User: The target is a 3'-5' exonuclease domain-containing protein from Acorus, possibly just one domain of it: MTDPSRITIERLSDYTFTVQFFNDAHITTTVTTTDDVVTEWVNHVFFIQQCHGSRLIVGLDIDWRPKINGHQDKSVAMFKLCVGDLCLVFRFLPHRNLPNALFNLLSSRQFIFVGVWNNGDYEELFLNYQIRMLNAYDLRMVAVEKSGRGEMLGMLLTGLAREVLGREVEKPRGLRHAMWEHMSLNVEQIMYACVDAFLVLQIGRQLL

The starting binder is a nanobody: EVQLVESGGGLVQAGGSLRLSCVASGITISRNLLAWYRQPPGNERDWVATIYKDLTAYADSVKGRFTVSRDNAKNTLYLQMNSLEPEDTATYYCWDNNYYIWGQGTLVTVSS

Where is the site?

Expert: It is a helical surface made up of target residues Asp36, Thr39, Glu40, Asn43, His44, Phe46, Phe47, Gln50, Cys51 and Asn104. All structures and outcomes here come from computation, not experiment. Numbering runs sequentially along each chain, without an antibody scheme. The starting nanobody, our initial working design, has no reliable modelled placement on the target.

User: Does L55E, in CDR2, gain or lose affinity compared with the start?

Expert: It gains predicted affinity and becomes the working design. The nanobody now takes up a defined position, with its Glu55 against target Phe47. Glutamate's methylene groups can rest on an aromatic ring while its charged tip stays solvated, though that contact alone does not explain why it beats leucine.

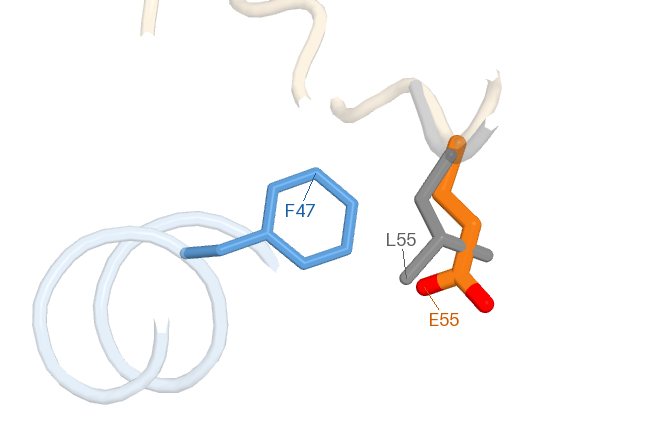
L55E beside target Phe47, with the old side chain gray, the new one orange and the target blue. The close-ups each come from a single predicted structure, whose polar contacts are dashed; the discussion ignores those that don't recur across predictions.

User: How would you characterise the impact of N97L, in CDR3, on the bound state?

Expert: The modelled bound state is greatly destabilised, so Asn97 stays. It hydrogen-bonds to target Asn43 and Asn104 and lies against target Phe46. Leucine is similar in size but has no polar group, which may be why the mutant finds no convincing placement.

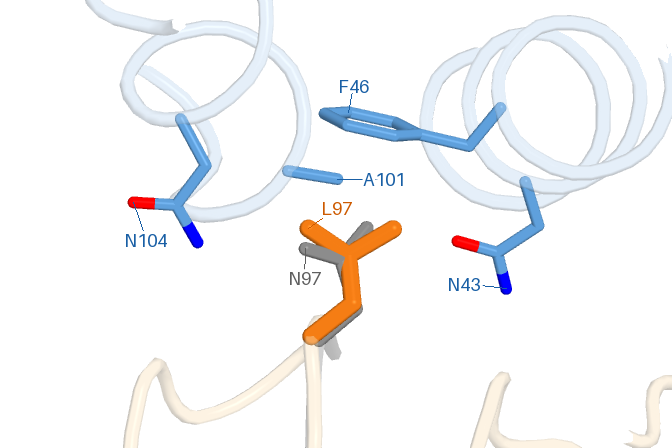
N97L with target Asn43, Phe46, Ala101 and Asn104.

User: Does T56V show enhanced affinity over the working design?

Expert: No, predicted affinity is comparable, and the mutation is not adopted. Threonine and valine at this CDR2 position both just graze target Phe47, so exchanging a hydroxyl for a methyl seems to matter little.

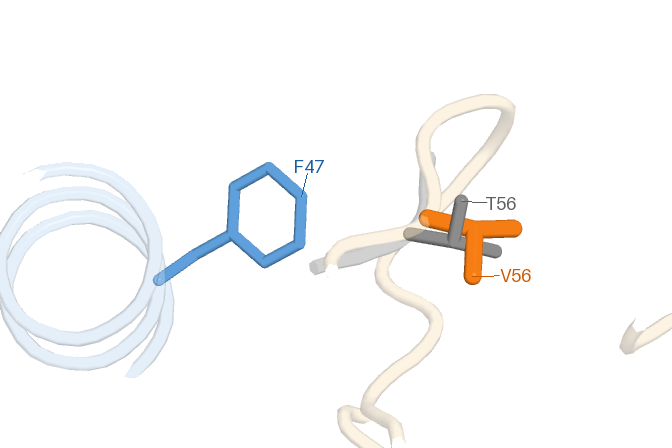
T56V with target Phe47.

User: Is L33N+Y52F+E55W likely to gain or lose affinity?

Expert: It is predicted to lose a great deal and is set aside. In the working design, CDR1's Leu33 rests on target Asn43, and Glu55 on target Phe47. CDR2's Tyr52 hydrogen-bonds to the backbone of target Glu40 and lies against target Asn43, His44 and Phe47. The mutant has no dependable pose. It gives up a hydrophobic side chain, loses a hydroxyl and adds bulk all at once, so no single mutation can be blamed.

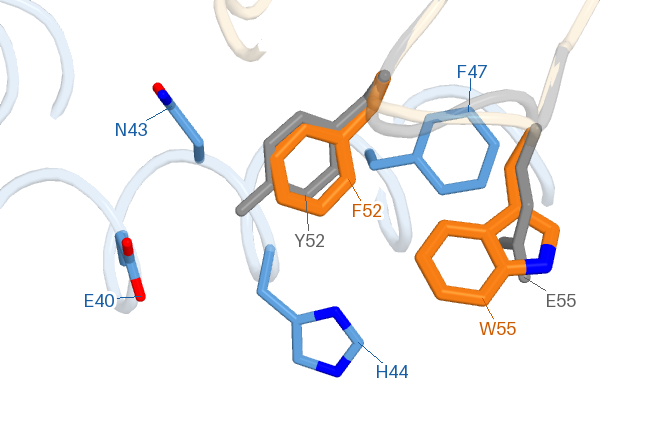
Y52F and E55W laid onto the earlier design's pose, with target Glu40, Asn43, His44 and Phe47.

User: Give me a call on N97G: keep, cut, or indifferent?

Expert: Cut; predicted binding is far worse, and the placement becomes uncertain. Glycine removes the side chain that reaches target Asn43, Phe46 and Asn104, and it may also loosen CDR3.

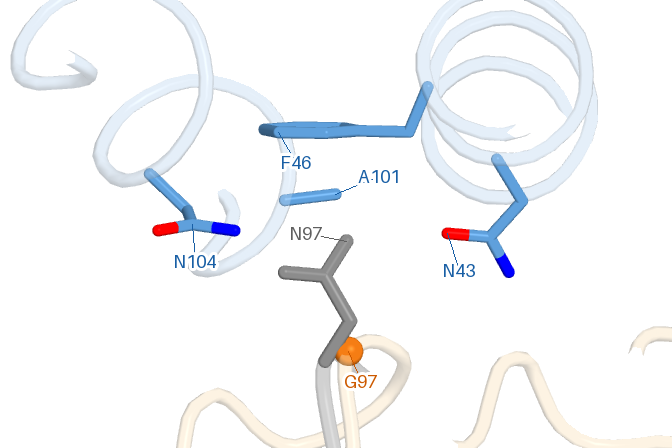
N97G with target Asn43, Phe46, Ala101 and Asn104.

User: Would Y52N+T56V+N97Q outcompete the working design?

Expert: Yes, the predictions suggest it would, and all three mutations carry forward. Binder Asn52 still meets target Asn43 and Phe47 but gives up tyrosine's contacts with Glu40 and His44. Binder Val56 skims target Phe47, and Gln97 stays against target Phe46 without asparagine's hydrogen bonds, so those bonds are evidently dispensable here.

Elsewhere, new hydrogen bonds join the backbone of binder Arg31 to target Asn43, and binder Glu55 to target His44, while binder Thr50 and Ala57 lose touch with target Gln50. The interface appears to resettle, and the gain cannot be assigned to one mutation.

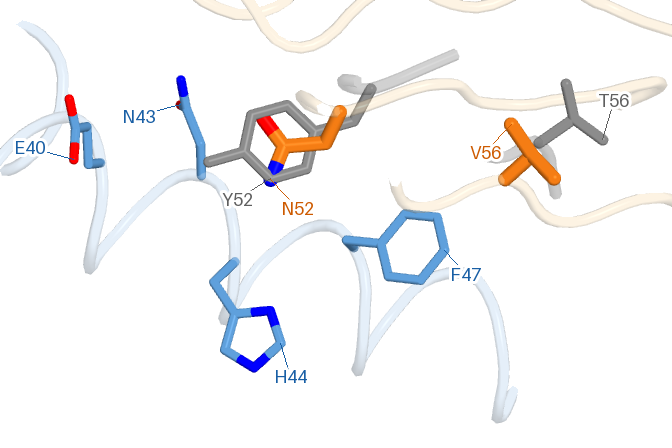
Y52N and T56V with target Glu40, Asn43, His44 and Phe47.

User: Explain whether A57G, in CDR2, gains or loses affinity.

Expert: It gains computed affinity and joins the working design. Binder Ala57 presses on target Phe47, whereas glycine only brushes Phe47 and Cys51. Meanwhile the binder's framework Trp47 comes to rest on target Cys51. Removing the methyl group may let the neighbouring framework sit closer.

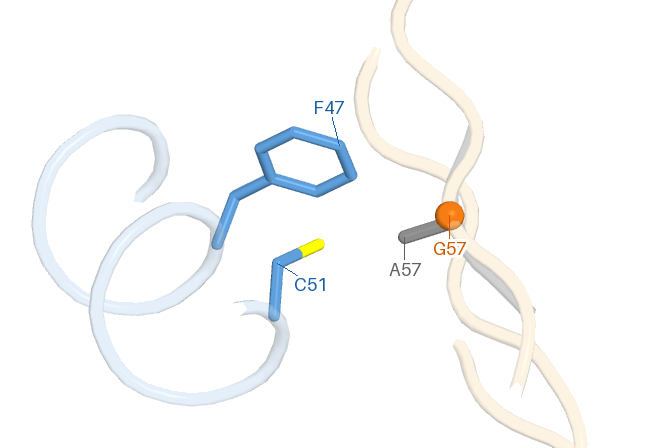
A57G with target Phe47 and Cys51.

User: What does E55L do to the bound state?

Expert: It strongly destabilises the modelled complex, so Glu55 stays. Leucine keeps the contact with target Phe47 but cannot hydrogen-bond to target His44. This suggests that glutamate's polar tip matters beyond packing, in line with its earlier advantage over leucine.

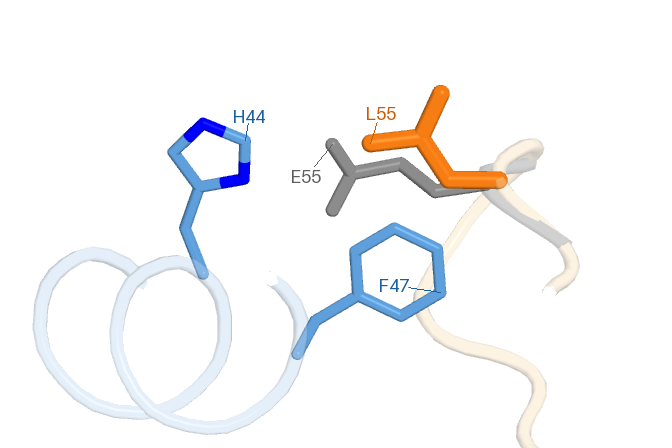
E55L with target His44 and Phe47.

User: Does K53D, also in CDR2, enhance affinity?

Expert: No, predicted affinity is diminished, and Lys53 is retained. The lysine forms a salt bridge with target Glu40, while aspartate makes no lasting contact with the target. The likely cost is the lost charge pair, perhaps with some repulsion between the two acids.

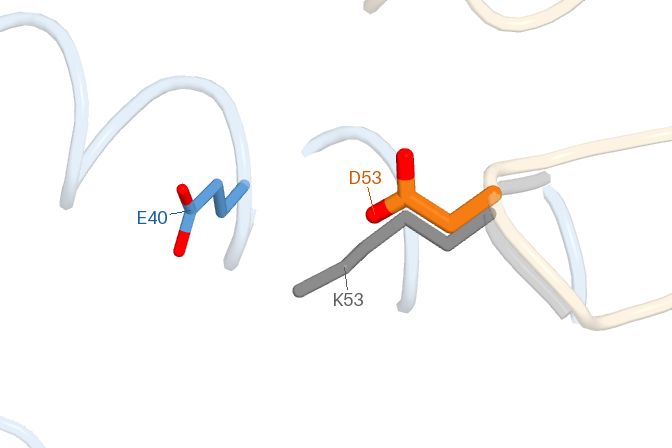
K53D with target Glu40.

User: Assess whether L33H is likely to gain or lose affinity.

Expert: A large loss is expected, so Leu33 remains. In the working design it lies against target Asn43, Phe46 and Phe47, and with histidine no clear pose emerges. A flat, polar ring is probably a poor substitute for an aliphatic side chain beside those phenylalanines.

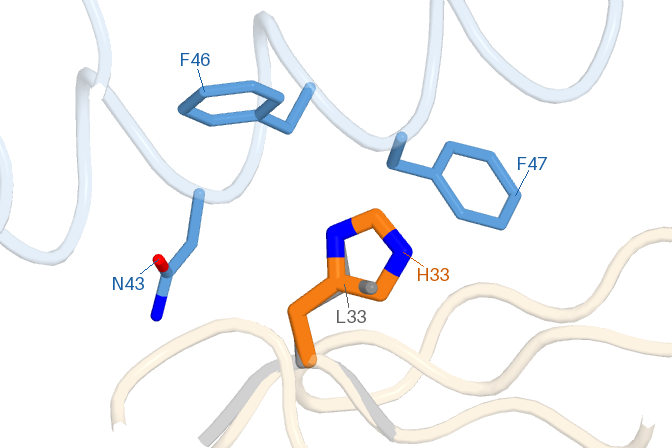
L33H laid onto the earlier design's pose, with target Asn43, Phe46 and Phe47.

User: And Y99N, in CDR3: keep, cut, or indifferent?

Expert: Keep; predicted binding improves, and this mutant becomes the working design. Neither tyrosine nor asparagine holds a consistent contact with the target here, so the contacts do not explain the gain.

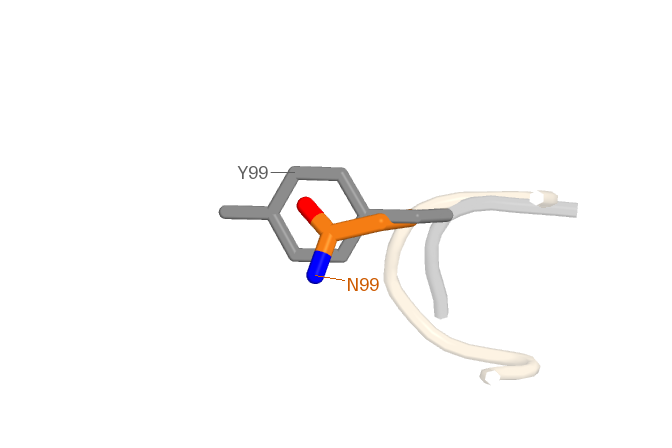
Y99N, with no target residue close enough to be drawn.

User: Would N98D outcompete the working design?

Expert: No, it is predicted to lose, and Asn98 stays in CDR3. Both residues hydrogen-bond to target Asn43. With aspartate, however, the backbone of binder Arg31 loses its own bond to Asn43, while binder Thr50 regains one to target Gln50. The added charge may shift the nanobody into a less favorable arrangement.

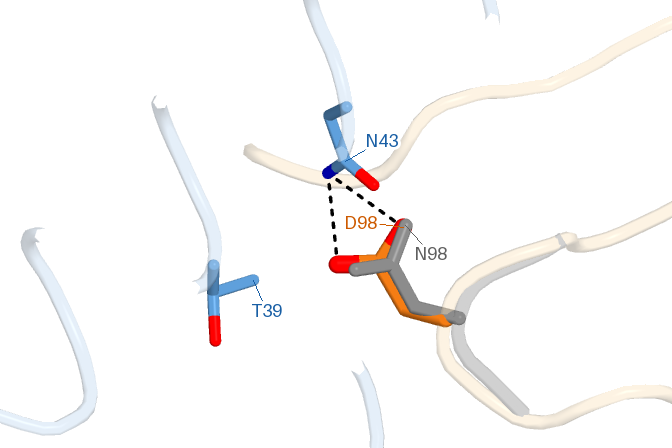
N98D with target Thr39 and Asn43.

User: Does N98F gain or lose affinity?

Expert: It loses heavily in predicted affinity and is dropped. The phenylalanine lies against target Thr39 and Asn100, its backbone hydrogen-bonds to target Asn104, and binder Thr50 again bonds to target Gln50. These additions apparently fail to make up for the lost bond to target Asn43. Together with the aspartate result, this points to a small, neutral, polar side chain here.

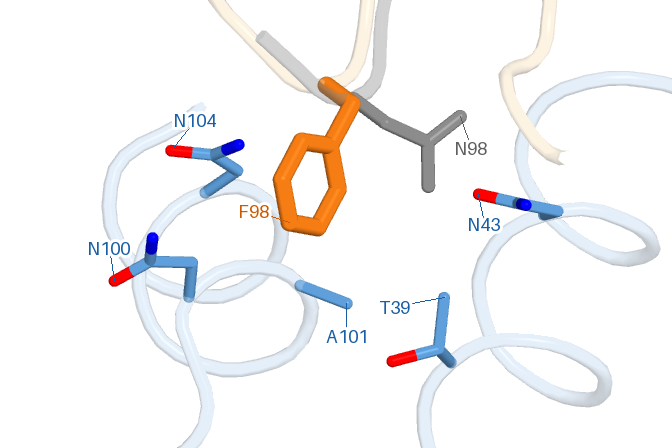
N98F with target Thr39, Asn43, Asn100, Ala101 and Asn104.

User: How does G57T affect the bound state?

Expert: The computed bound state is severely destabilised, so Gly57 is kept. Glycine lightly touches target Phe47 and Cys51, whereas the threonine mutant cannot be placed with confidence. A branched side chain probably crowds a spot where even alanine does less well than glycine.

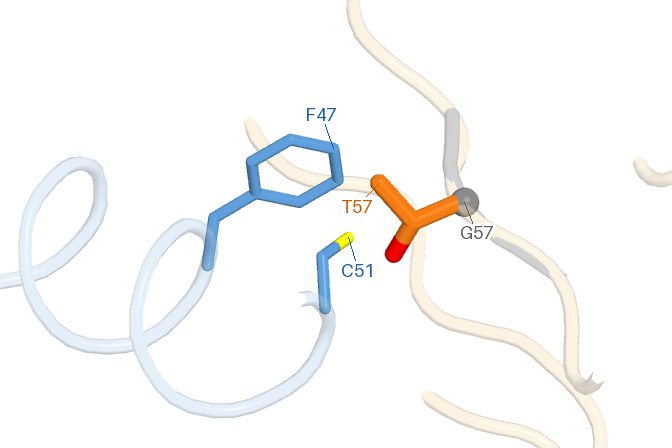
G57T laid onto the earlier design's pose, with target Phe47 and Cys51.

User: Does R31E+N52W+E55P show enhanced affinity?

Expert: No, predicted affinity is much diminished, and the working design stands. In CDR1, Arg31 makes a salt bridge with target Asp36 and a backbone hydrogen bond to target Asn43, and glutamate keeps neither. Binder Trp52 adds target Glu40 and His44 to asparagine's contacts with Asn43 and Phe47. Binder Pro55 still meets target Phe47 but loses the bond to His44, and binder Trp47 leaves target Cys51. The lost polar pairings plausibly outweigh the wider packing, though the three effects cannot be separated.

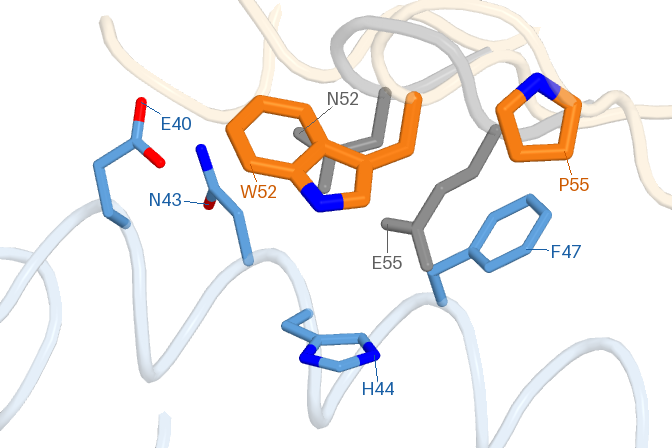
N52W and E55P with target Glu40, Asn43, His44 and Phe47.

User: Is G57D likely to gain or lose affinity?

Expert: It is predicted to lose by a wide margin and is not adopted. Where glycine fits close to target Phe47 and Cys51, aspartate leaves the nanobody without a settled pose. Lack of room would account for alanine, threonine and aspartate alike, and burying a charge may add to the cost.

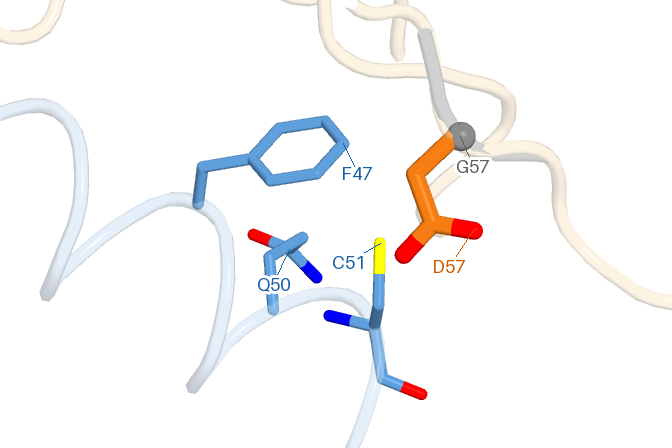
G57D laid onto the earlier design's pose, with target Phe47, Gln50 and Cys51.

User: What is your call on L33I: keep, cut, or indifferent?

Expert: Cut; modelled binding worsens sharply. Isoleucine keeps leucine's contacts with target Asn43 and Phe46 but misses Phe47, and a new backbone hydrogen bond from binder Asn98 to target Asn104 does not rescue it. Since the two side chains differ only in where they branch, shape seems to matter as well as hydrophobicity.

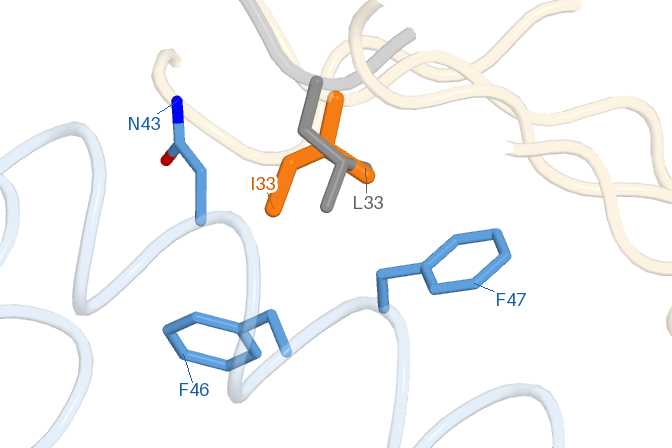
L33I with target Asn43, Phe46 and Phe47.

User: Which design comes out best overall?

Expert: The one carrying Y52N+L55E+T56V+A57G+N97Q+Y99N. It is predicted to bind far better than the start, and its interface is modelled with confidence.

Its sequence is: EVQLVESGGGLVQAGGSLRLSCVASGITISRNLLAWYRQPPGNERDWVATINKDEVGYADSVKGRFTVSRDNAKNTLYLQMNSLEPEDTATYYCWDQNNYIWGQGTLVTVSS

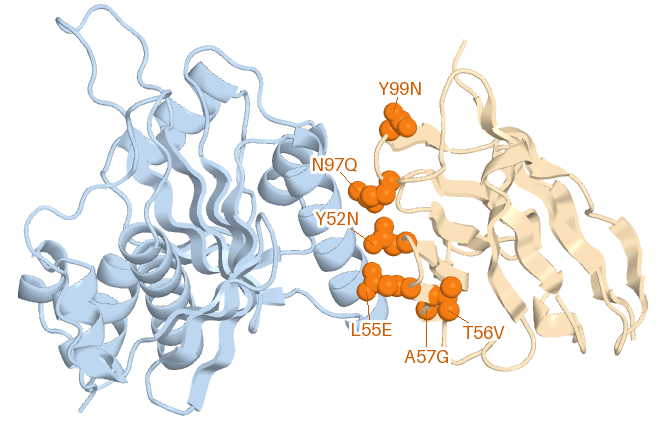
The whole final complex, with the target pale blue, the binder pale orange and the side chains that differ from the start as orange spheres.

User: What does this target want from a binder?

Expert: The predictions favor a close fit over target Phe46 and Phe47, surrounded by polar partners. Binder Leu33 spans both rings, Gln97 covers Phe46, and Thr50, Asn52 and Glu55 gather around Phe47. On the binder's framework, Tyr37 hydrogen-bonds to target Gln50, and Trp47 rests on target Gln50 and Cys51. Binder Tyr100 lies against target Asn104.

The favored polar partners are arginine at binder position 31 for target Asp36, glutamate at 55 for target His44, and asparagine at 98 for target Asn43. Lysine is preferred to aspartate at 53, although its salt bridge is not among the final design's modelled contacts. Binder position 33 does best with leucine, 57 with glycine and 97 with an amide. The evidence for Arg31, Asn52 and Gln97 is less direct, since they are only compared in combined mutants.

The predictions disfavor histidine or even isoleucine at binder position 33, leucine at 55, added bulk at 57, leucine or glycine at 97, and an acid or aromatic ring at 98. Extra packing that comes at the expense of hydrogen bonds to target Asn43 or His44 looks like a poor trade.